Engineer: The target is an HNH endonuclease, or possibly one domain of it, from a family of DNA-cutting enzymes. The binder is a 73-residue minibinder. What are we reading when we compare designs?

Target sequence: MAKNEYGEKLDSNGYAPSILSKSPACLICGRYRTARHEVFFGPYRDKSKRLGLWANLCPWCHQNGVTAVHTNREADLRLKKWAQKKAMEYYGWPEARFIQEFGRLYL

Starting binder: QLTEKERKIETFRKIWRKYRQLIRFEISPDGSPDEYEAVNEGLNRLQKELSMLVGNAPEIVSIMFEEAEEESQ

Co-folded model of the target and the binder:
Amino acid sequence: MAKNEYGEKLDSNGYAPSILSKSPACLICGRYRTARHEVFFGPYRDKSKRLGLWANLCPWCHQNGVTAVHTNREADLRLKKWAQKKAMEYYGWPEARFIQEFGRLYL
Amino acid sequence: QLTEKERKIETFRKIWRKYRQLIRFEISPDGSPDEYEAVNEGLNRLQKELSMLVGNAPEIVSIMFEEAEEESQ
Repeated sequence: MAKNEYGEKLDSNGYAPSILSKSPACLICGRYRTARHEVFFGPYRDKSKRLGLWANLCPWCHQNGVTAVHTNREADLRLKKWAQKKAMEYYGWPEARFIQEFGRLYL
Repeated sequence: QLTEKERKIETFRKIWRKYRQLIRFEISPDGSPDEYEAVNEGLNRLQKELSMLVGNAPEIVSIMFEEAEEESQ
């Protein structure tokens, strides 16, 4: 069974357990019909999966709403700030390590 | 005295709170089909109201995230 560098078990699609979403419900609003959203996408997408930096989001918070993370820059940046804070706390990373892994700081 | 923008933000906050409260009934192992349908219709109606109120105001995004962040602590 594949694992990340911290020993977290990866599922068949490369996801570690989320360090953001602790339930199946939408991280933002709490609705239950959700999809996985990799917080740091593009070249960092697989790393987000592997490090648990993904969230369950309902269609409205994910893609369809005016404040959805795919359509609203303020919401996207707010989620990235939350995820950076969680990654640094959970993995014990200083800011320099976060920059090395994800290219910039959001906090 | 509130401006029109401030009034819309406060209305959004009130409806957002109702929406999150109603979500607590979305999933119940003992709920009847009629109860689930009523809850879903209520959620869809509230979501439509929220969408009609949403501008690109940073305050709206803050309202949505603050409660979620508090609950996940």

Analyst: Model output only: a structure prediction model supplies both the poses and the binding outcomes, and nothing here is measured.

Engineer: What does the target's site look like?

Analyst: It mixes greasy and charged surface. Target helices supply W60, E74, A75, R78, L79 and W82; loops supply A25, L27, I28, C29, G30, R31, Y32, V66, T67 and N72. The binder covers it with three helices. In the model, helix 1 meets the loop around C29 and R31, helix 2 reaches W60 and V66, and helix 3 lies along A75, R78 and W82.

Engineer: Start on helix 1, with R17A, Y19H and I27R together. R17 has no steady contact, Y19 touches target C29 and R31 and hydrogen-bonds to R31, and I27 rests on target Y32. Do these swaps raise, lower or preserve predicted binding?

Analyst: They lower it, so the starting design remains the baseline. H19 still touches C29 and R31 but loses the hydrogen bond, while R27 stays against Y32. Losing that bond may contribute, though three swaps together can't be separated.

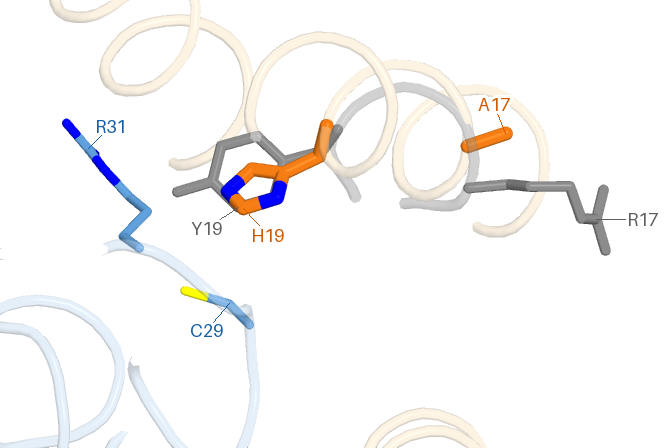
Close-up of Y19H and R17A with target residues C29 and R31; old side chains are gray, new ones orange and the target's residues blue. Here and below, any dashes link polar atoms that lie close in one sampled model; the text counts only contacts that most of the models share.

Engineer: Now helix 3, with F65Q. F65 sits among target I28, A75, R78, L79 and W82. Is the variant a poorer predicted binder than the baseline?

Analyst: Yes, a far poorer one, and the baseline stands. The model no longer places the binder with confidence, so there are no new contacts to read. Probably a polar amide can't replace a large aromatic ring against so much nonpolar surface.

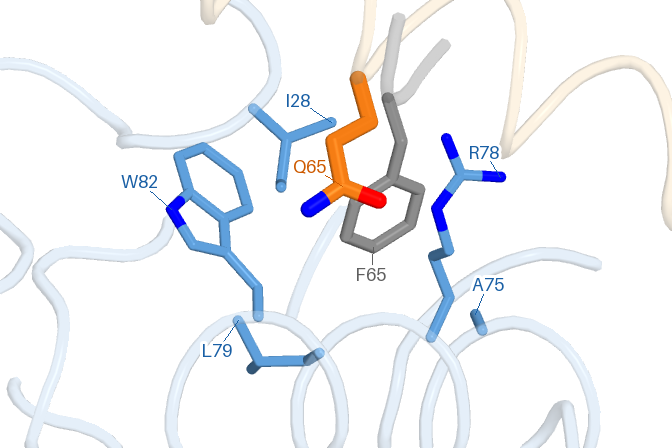
Close-up of F65Q, laid onto the earlier design's pose, with target residues I28, A75, R78, L79 and W82.

Engineer: Take Y19H alone, then. Y19 has its contacts with target C29 and R31, plus the hydrogen bond to R31. Does the swap bring stronger predicted binding?

Analyst: No, predicted binding weakens, and Y19 stays. H19 keeps only a marginal touch on C29. Binder I23 also loses its contact with R31, and S62 its hydrogen bond to R78. Histidine's smaller ring likely covers less of this loop than tyrosine does.

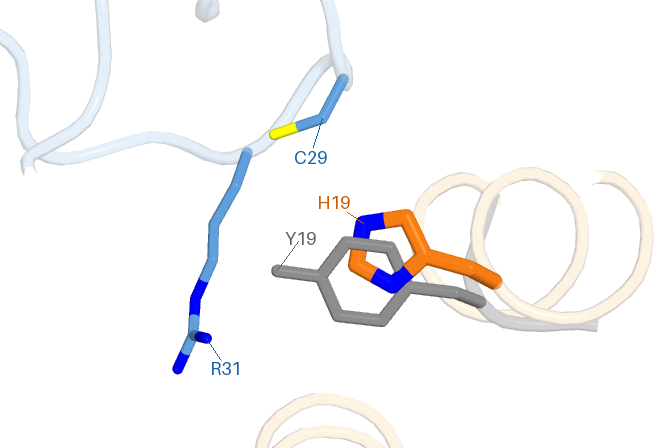
Close-up of Y19H with target residues C29 and R31.

Engineer: Next come Y19S, E66M and A68L. Y19 contacts target C29 and R31, E66 just grazes target R78, and A68 lies against target I28 and W82. Is binding predicted to rise, fall or hold?

Analyst: It falls sharply, and none of the three is kept. The pose shifts: S19 and M66 have no steady contact, and L68 touches L27 and W82. Binder W16 loses W60, and I23 loses C29 and R31. Serine is too small to replace tyrosine's ring, which may matter, but the variant doesn't isolate any one swap.

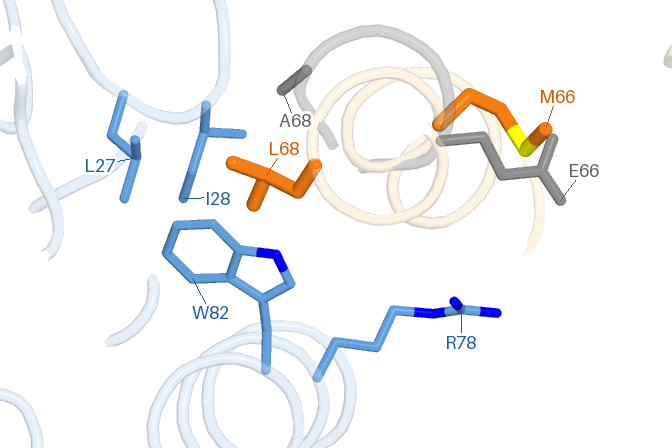
Close-up of A68L and E66M with target residues L27, I28, R78 and W82.

Engineer: V61R is also on helix 3. V61 touches target T67, E74, A75 and R78. Is this variant a poorer predicted binder than the baseline?

Analyst: Yes, much poorer, so V61 stays. No trustworthy pose comes out. A likely reason is that a long, charged side chain replaces a small nonpolar one, with the target's own positive R78 close by.

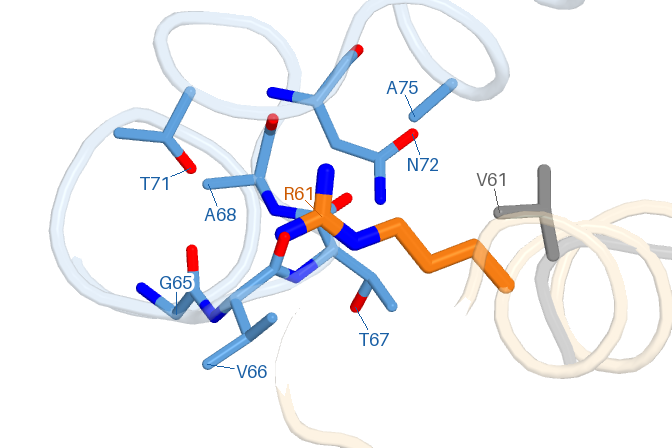
Close-up of V61R, laid onto the earlier design's pose, with target residues G65, V66, T67, A68, T71, N72 and A75.

Engineer: Then Y19F, L50A and E66G. Y19 contacts target C29 and R31 and hydrogen-bonds to R31, L50 on helix 2 covers target W60, and E66 grazes target R78. Does the set give stronger predicted binding?

Analyst: No, it is predicted to be far weaker, and the baseline is unchanged. The model loses confidence in the placement. Cutting leucine down to alanine leaves less nonpolar surface for W60, a plausible factor, but the loss can't be assigned to one swap.

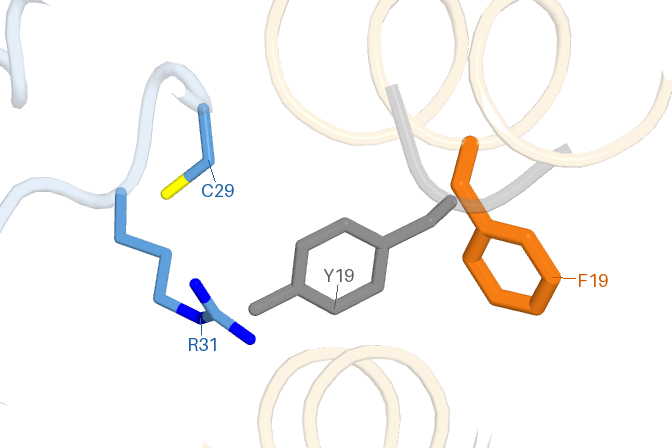
Close-up of Y19F with target residues C29 and R31.

Engineer: What about E26N, L50F and E69D? E26 on helix 1 forms a salt bridge with target R31 and hydrogen-bonds to the backbone of target Y32. L50 covers target W60. E69 on helix 3 forms a salt bridge with target R78 and touches target W82. Do they raise, lower or preserve predicted binding?

Analyst: They lower it by a wide margin, and all three original residues stay. Again the binder has no reliable position. E26N removes a negative charge that faces R31, which probably hurts, but its share is unknown.

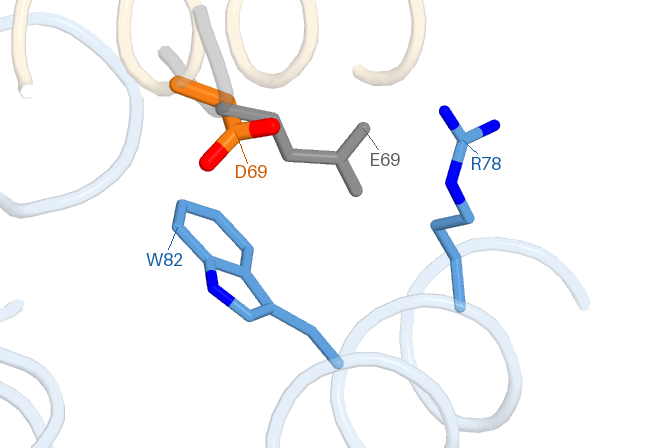
Close-up of E69D, laid onto the earlier design's pose, with target residues R78 and W82.

Engineer: Back to F65, which sits among target I28, A75, R78, L79 and W82, this time as F65R. Is it a poorer predicted binder than the baseline?

Analyst: Yes, far poorer, and F65 stays. The pose is lost here too. Like glutamine, arginine lacks the nonpolar ring this patch seems to need, and it adds positive charge near R78.

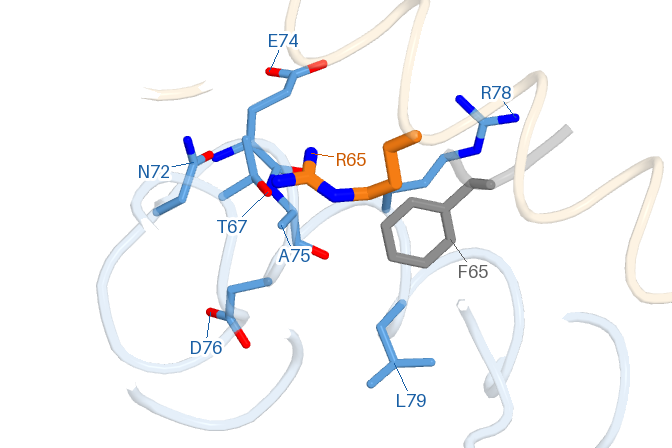
Close-up of F65R, laid onto the earlier design's pose, with target residues T67, N72, E74, A75, D76, R78 and L79.

Engineer: E69D on its own keeps the charge. E69 has its salt bridge with target R78 and its contact with target W82. Does the swap strengthen predicted binding?

Analyst: No, the model has it much weaker, so glutamate remains. D69 hydrogen-bonds to W82 but no longer pairs with R78, and binder F65 and A68 both lose W82. Aspartate is shorter, so it may not reach R78 as well.

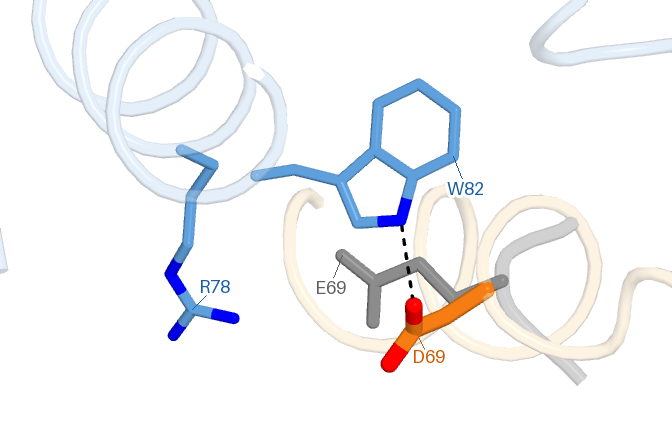
Close-up of E69D with target residues R78 and W82.

Engineer: I27R is next, without its earlier partners. I27 rests on target Y32. Is predicted binding raised, lowered or preserved?

Analyst: Raised, and the I27R variant becomes the baseline. R27 keeps Y32 and adds a hydrogen bond to the backbone of G30. Binder S51 now touches V66, while the hydrogen bonds from Y19 to R31, S51 to W60 and N56 to N72 disappear. Arginine probably helps by combining a polar end with enough length to stay on Y32.

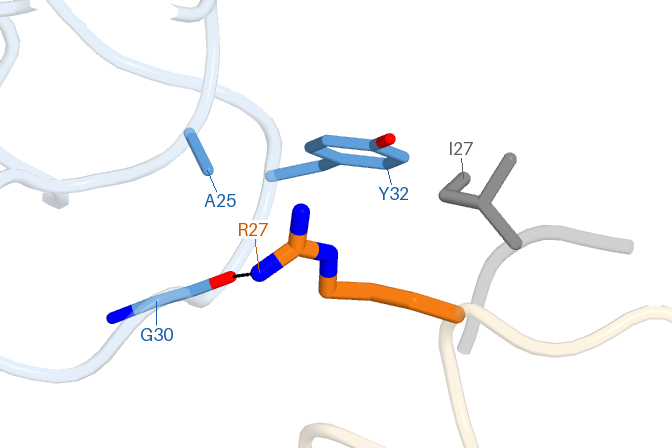
Close-up of I27R with target residues A25, G30 and Y32.

Engineer: On that new baseline, W16V. W16 on helix 1 touches target I28, C29 and W60. Is the variant a poorer predicted binder?

Analyst: Yes, by a large margin, and W16 is retained. The model finds no dependable pose. Valine is far smaller than tryptophan and likely leaves much of that nonpolar surface uncovered.

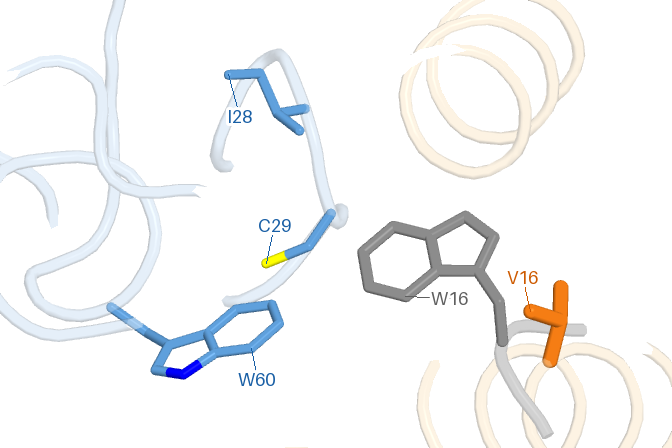
Close-up of W16V with target residues I28, C29 and W60.

Engineer: Now three on helix 2: L43E, Q47L and S51T. L43 lies on target R31, Q47 on target W60 and S51 on target V66. Does predicted binding get stronger?

Analyst: No, it weakens, and the baseline holds. E43 does form a salt bridge with R31, and L47 and T51 keep their contacts. But binder E26 loses its own salt bridge with R31, and Y19 and I23 lose C29. The new acid may simply compete with E26 for the same arginine.

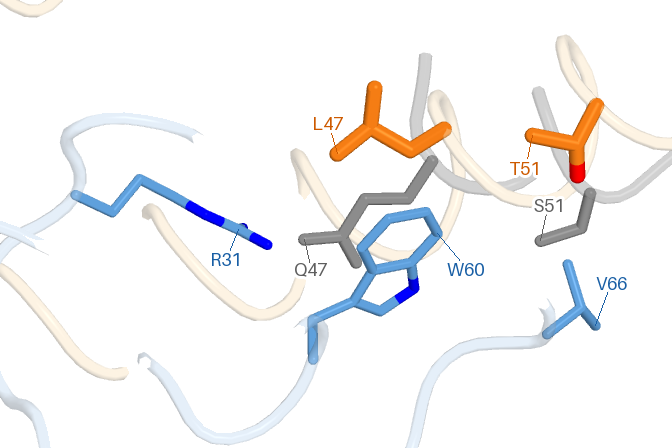
Close-up of S51T and Q47L with target residues R31, W60 and V66.

Engineer: Consider E37D, N40H and I60A. N40 on helix 2 hydrogen-bonds to target R31; E37 and I60 have no steady contact. Do the swaps raise, lower or preserve predicted binding?

Analyst: They raise it, and all three join the baseline. The contacts don't explain why: H40 only brushes R31, and D37 and A60 still touch nothing steadily. The gain belongs to the group.

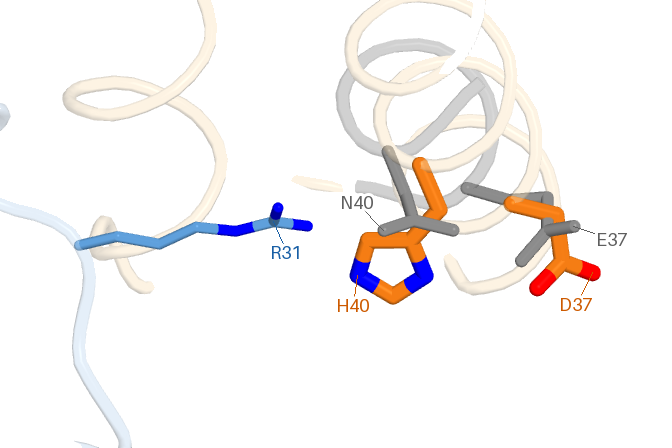
Close-up of N40H and E37D with target residue R31.

Engineer: From there, L50Y. L50 covers target W60. Is this a poorer predicted binder than the baseline?

Analyst: Yes, far poorer, so L50 stays. The predicted placement falls apart. Tyrosine is bulkier and more polar than leucine, and this position probably tolerates neither well.

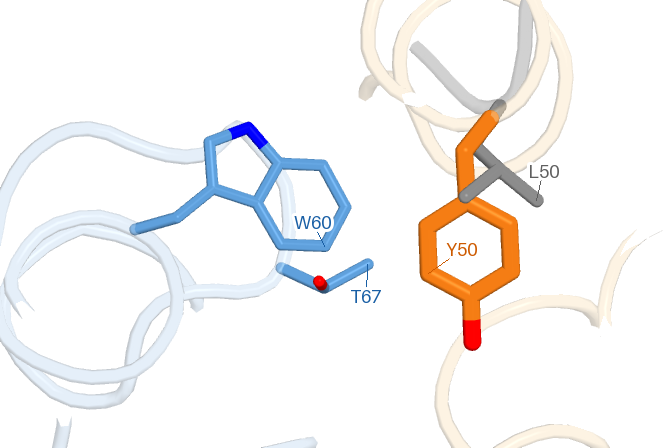
Close-up of L50Y, laid onto the earlier design's pose, with target residues W60 and T67.

Engineer: I23A, N44D and Q47E come together. I23 on helix 1 touches target C29, G30 and R31, N44 touches nothing steadily, and Q47 lies on target W60. Is stronger binding predicted?

Analyst: No, weaker binding is, and the baseline is kept. D44 and E47 both gain salt bridges with R31, but A23 keeps only G30. The smaller alanine gives up nonpolar contact, and the added charges apparently don't make up for whatever the set loses.

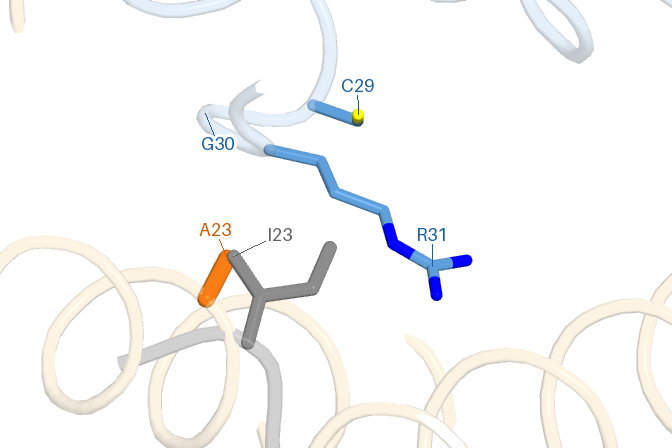
Close-up of I23A with target residues C29, G30 and R31.

Engineer: A68M, back on helix 3. A68 touches target I28 and W82. Is predicted binding raised, lowered or preserved?

Analyst: Preserved, about level with the baseline, which keeps A68. M68 touches L27 and W82 instead. Binder Y19 gains W60 and R20 gains C29, while V61 loses R78 and F65 loses W82. Methionine is also nonpolar, and the gains and losses may roughly cancel.

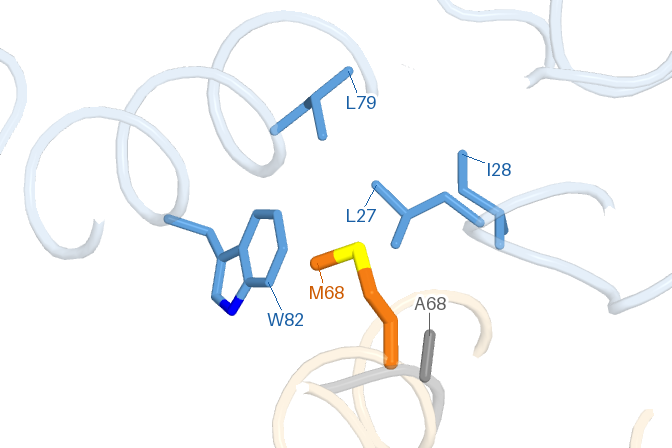
Close-up of A68M with target residues L27, I28, L79 and W82.

Engineer: Try E26V, S51A and V54A. E26 forms its salt bridge with target R31, S51 touches target V66, and V54 on helix 2 touches target V66 and T67. Is the variant a poorer predicted binder?

Analyst: Yes, a poorer one, and nothing changes in the baseline. V26 has no steady contact, A51 keeps V66, and A54 only skims V66 and T67. Binder L50 also loses W60. Valine can't pair with a positive arginine, which likely contributes, though the swaps aren't separated.

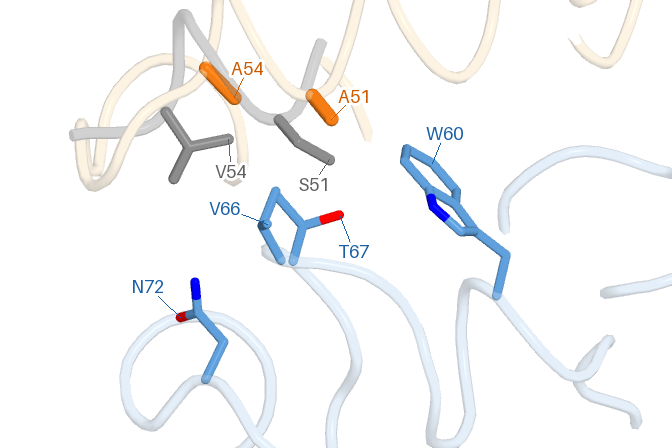
Close-up of S51A and V54A with target residues W60, V66, T67 and N72.

Engineer: And R20D, E26L and L43Y? R20 on helix 1 hydrogen-bonds to the backbone of target I28, E26 pairs with target R31, and L43 lies on R31 too. Does this bring stronger predicted binding?

Analyst: No, predicted binding drops severely, and the baseline stays put. No credible pose survives. E26L removes the charge that answers R31, a probable factor among three.

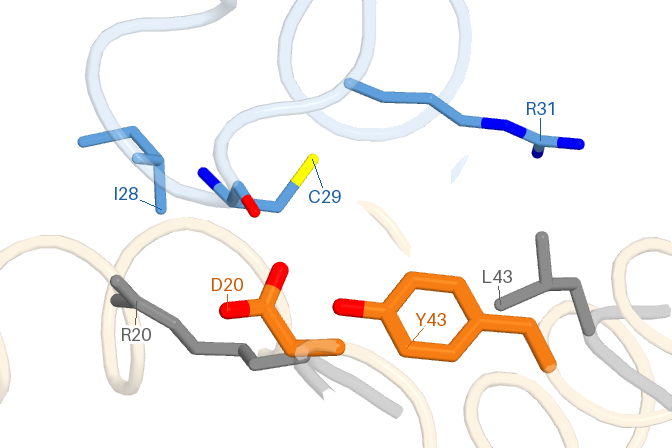
Close-up of L43Y and R20D, laid onto the earlier design's pose, with target residues I28, C29 and R31.

Engineer: One more at V61, which touches target E74, A75 and R78: V61K. Does it raise, lower or preserve predicted binding?

Analyst: It lowers it drastically, and V61 stays. The model can't settle the binder on the site. As with arginine, a long, positive side chain probably suits this spot beside R78 badly.

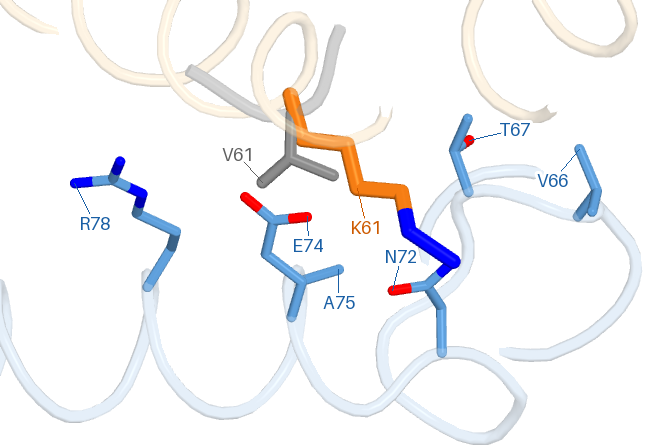
Close-up of V61K with target residues V66, T67, N72, E74, A75 and R78.

Engineer: Where does that leave the best design?

Analyst: It is the baseline carrying I27R, E37D, N40H and I60A. It is predicted to bind better than the starting design, with a confidently modelled interface.

Final binder: QLTEKERKIETFRKIWRKYRQLIRFERSPDGSPDEYDAVHEGLNRLQKELSMLVGNAPEAVSIMFEEAEEESQ

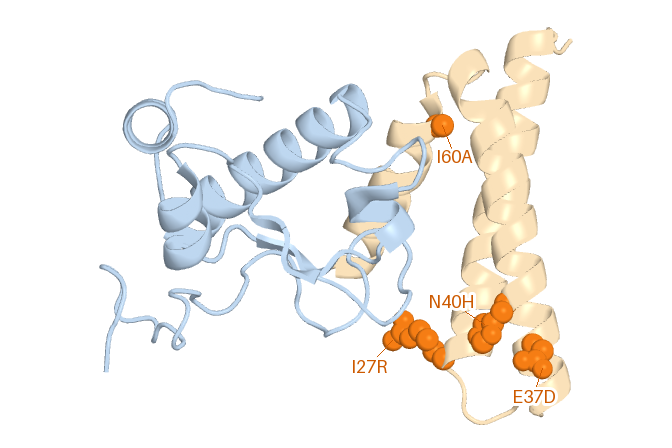
The whole final complex, with the target pale blue, the binder pale orange and the side chains that differ from the start as orange spheres.

Engineer: So what does this target want from a binder?

Analyst: The predictions favor a nonpolar core with charges placed at its edges. On helix 3, keep a large aromatic at 65 and a small nonpolar residue at 61; polar or charged replacements there fare very badly. Position 68 accepts alanine or methionine about equally. At 69, glutamate is favored for target R78, and even aspartate is a costly substitute.

On helix 1, keep tryptophan at 16 for I28 and C29, and tyrosine at 19, where histidine alone does worse. Arginine at 27 is the clearest single gain. An acid at 26 looks valuable for target R31, but it is only ever changed alongside other residues, so that lesson is tentative. So is the case for isoleucine at 23.

On helix 2, leucine at 50 suits target W60, and tyrosine there is strongly disfavored. Valine at 54 looks useful beside V66 and T67, again without an isolated test. Be wary of adding more acids around R31: new salt bridges at 43, 44 and 47 appear only in variants that are predicted to bind less well. The swaps at 37, 40 and 60 help as a set, for reasons the contacts don't show.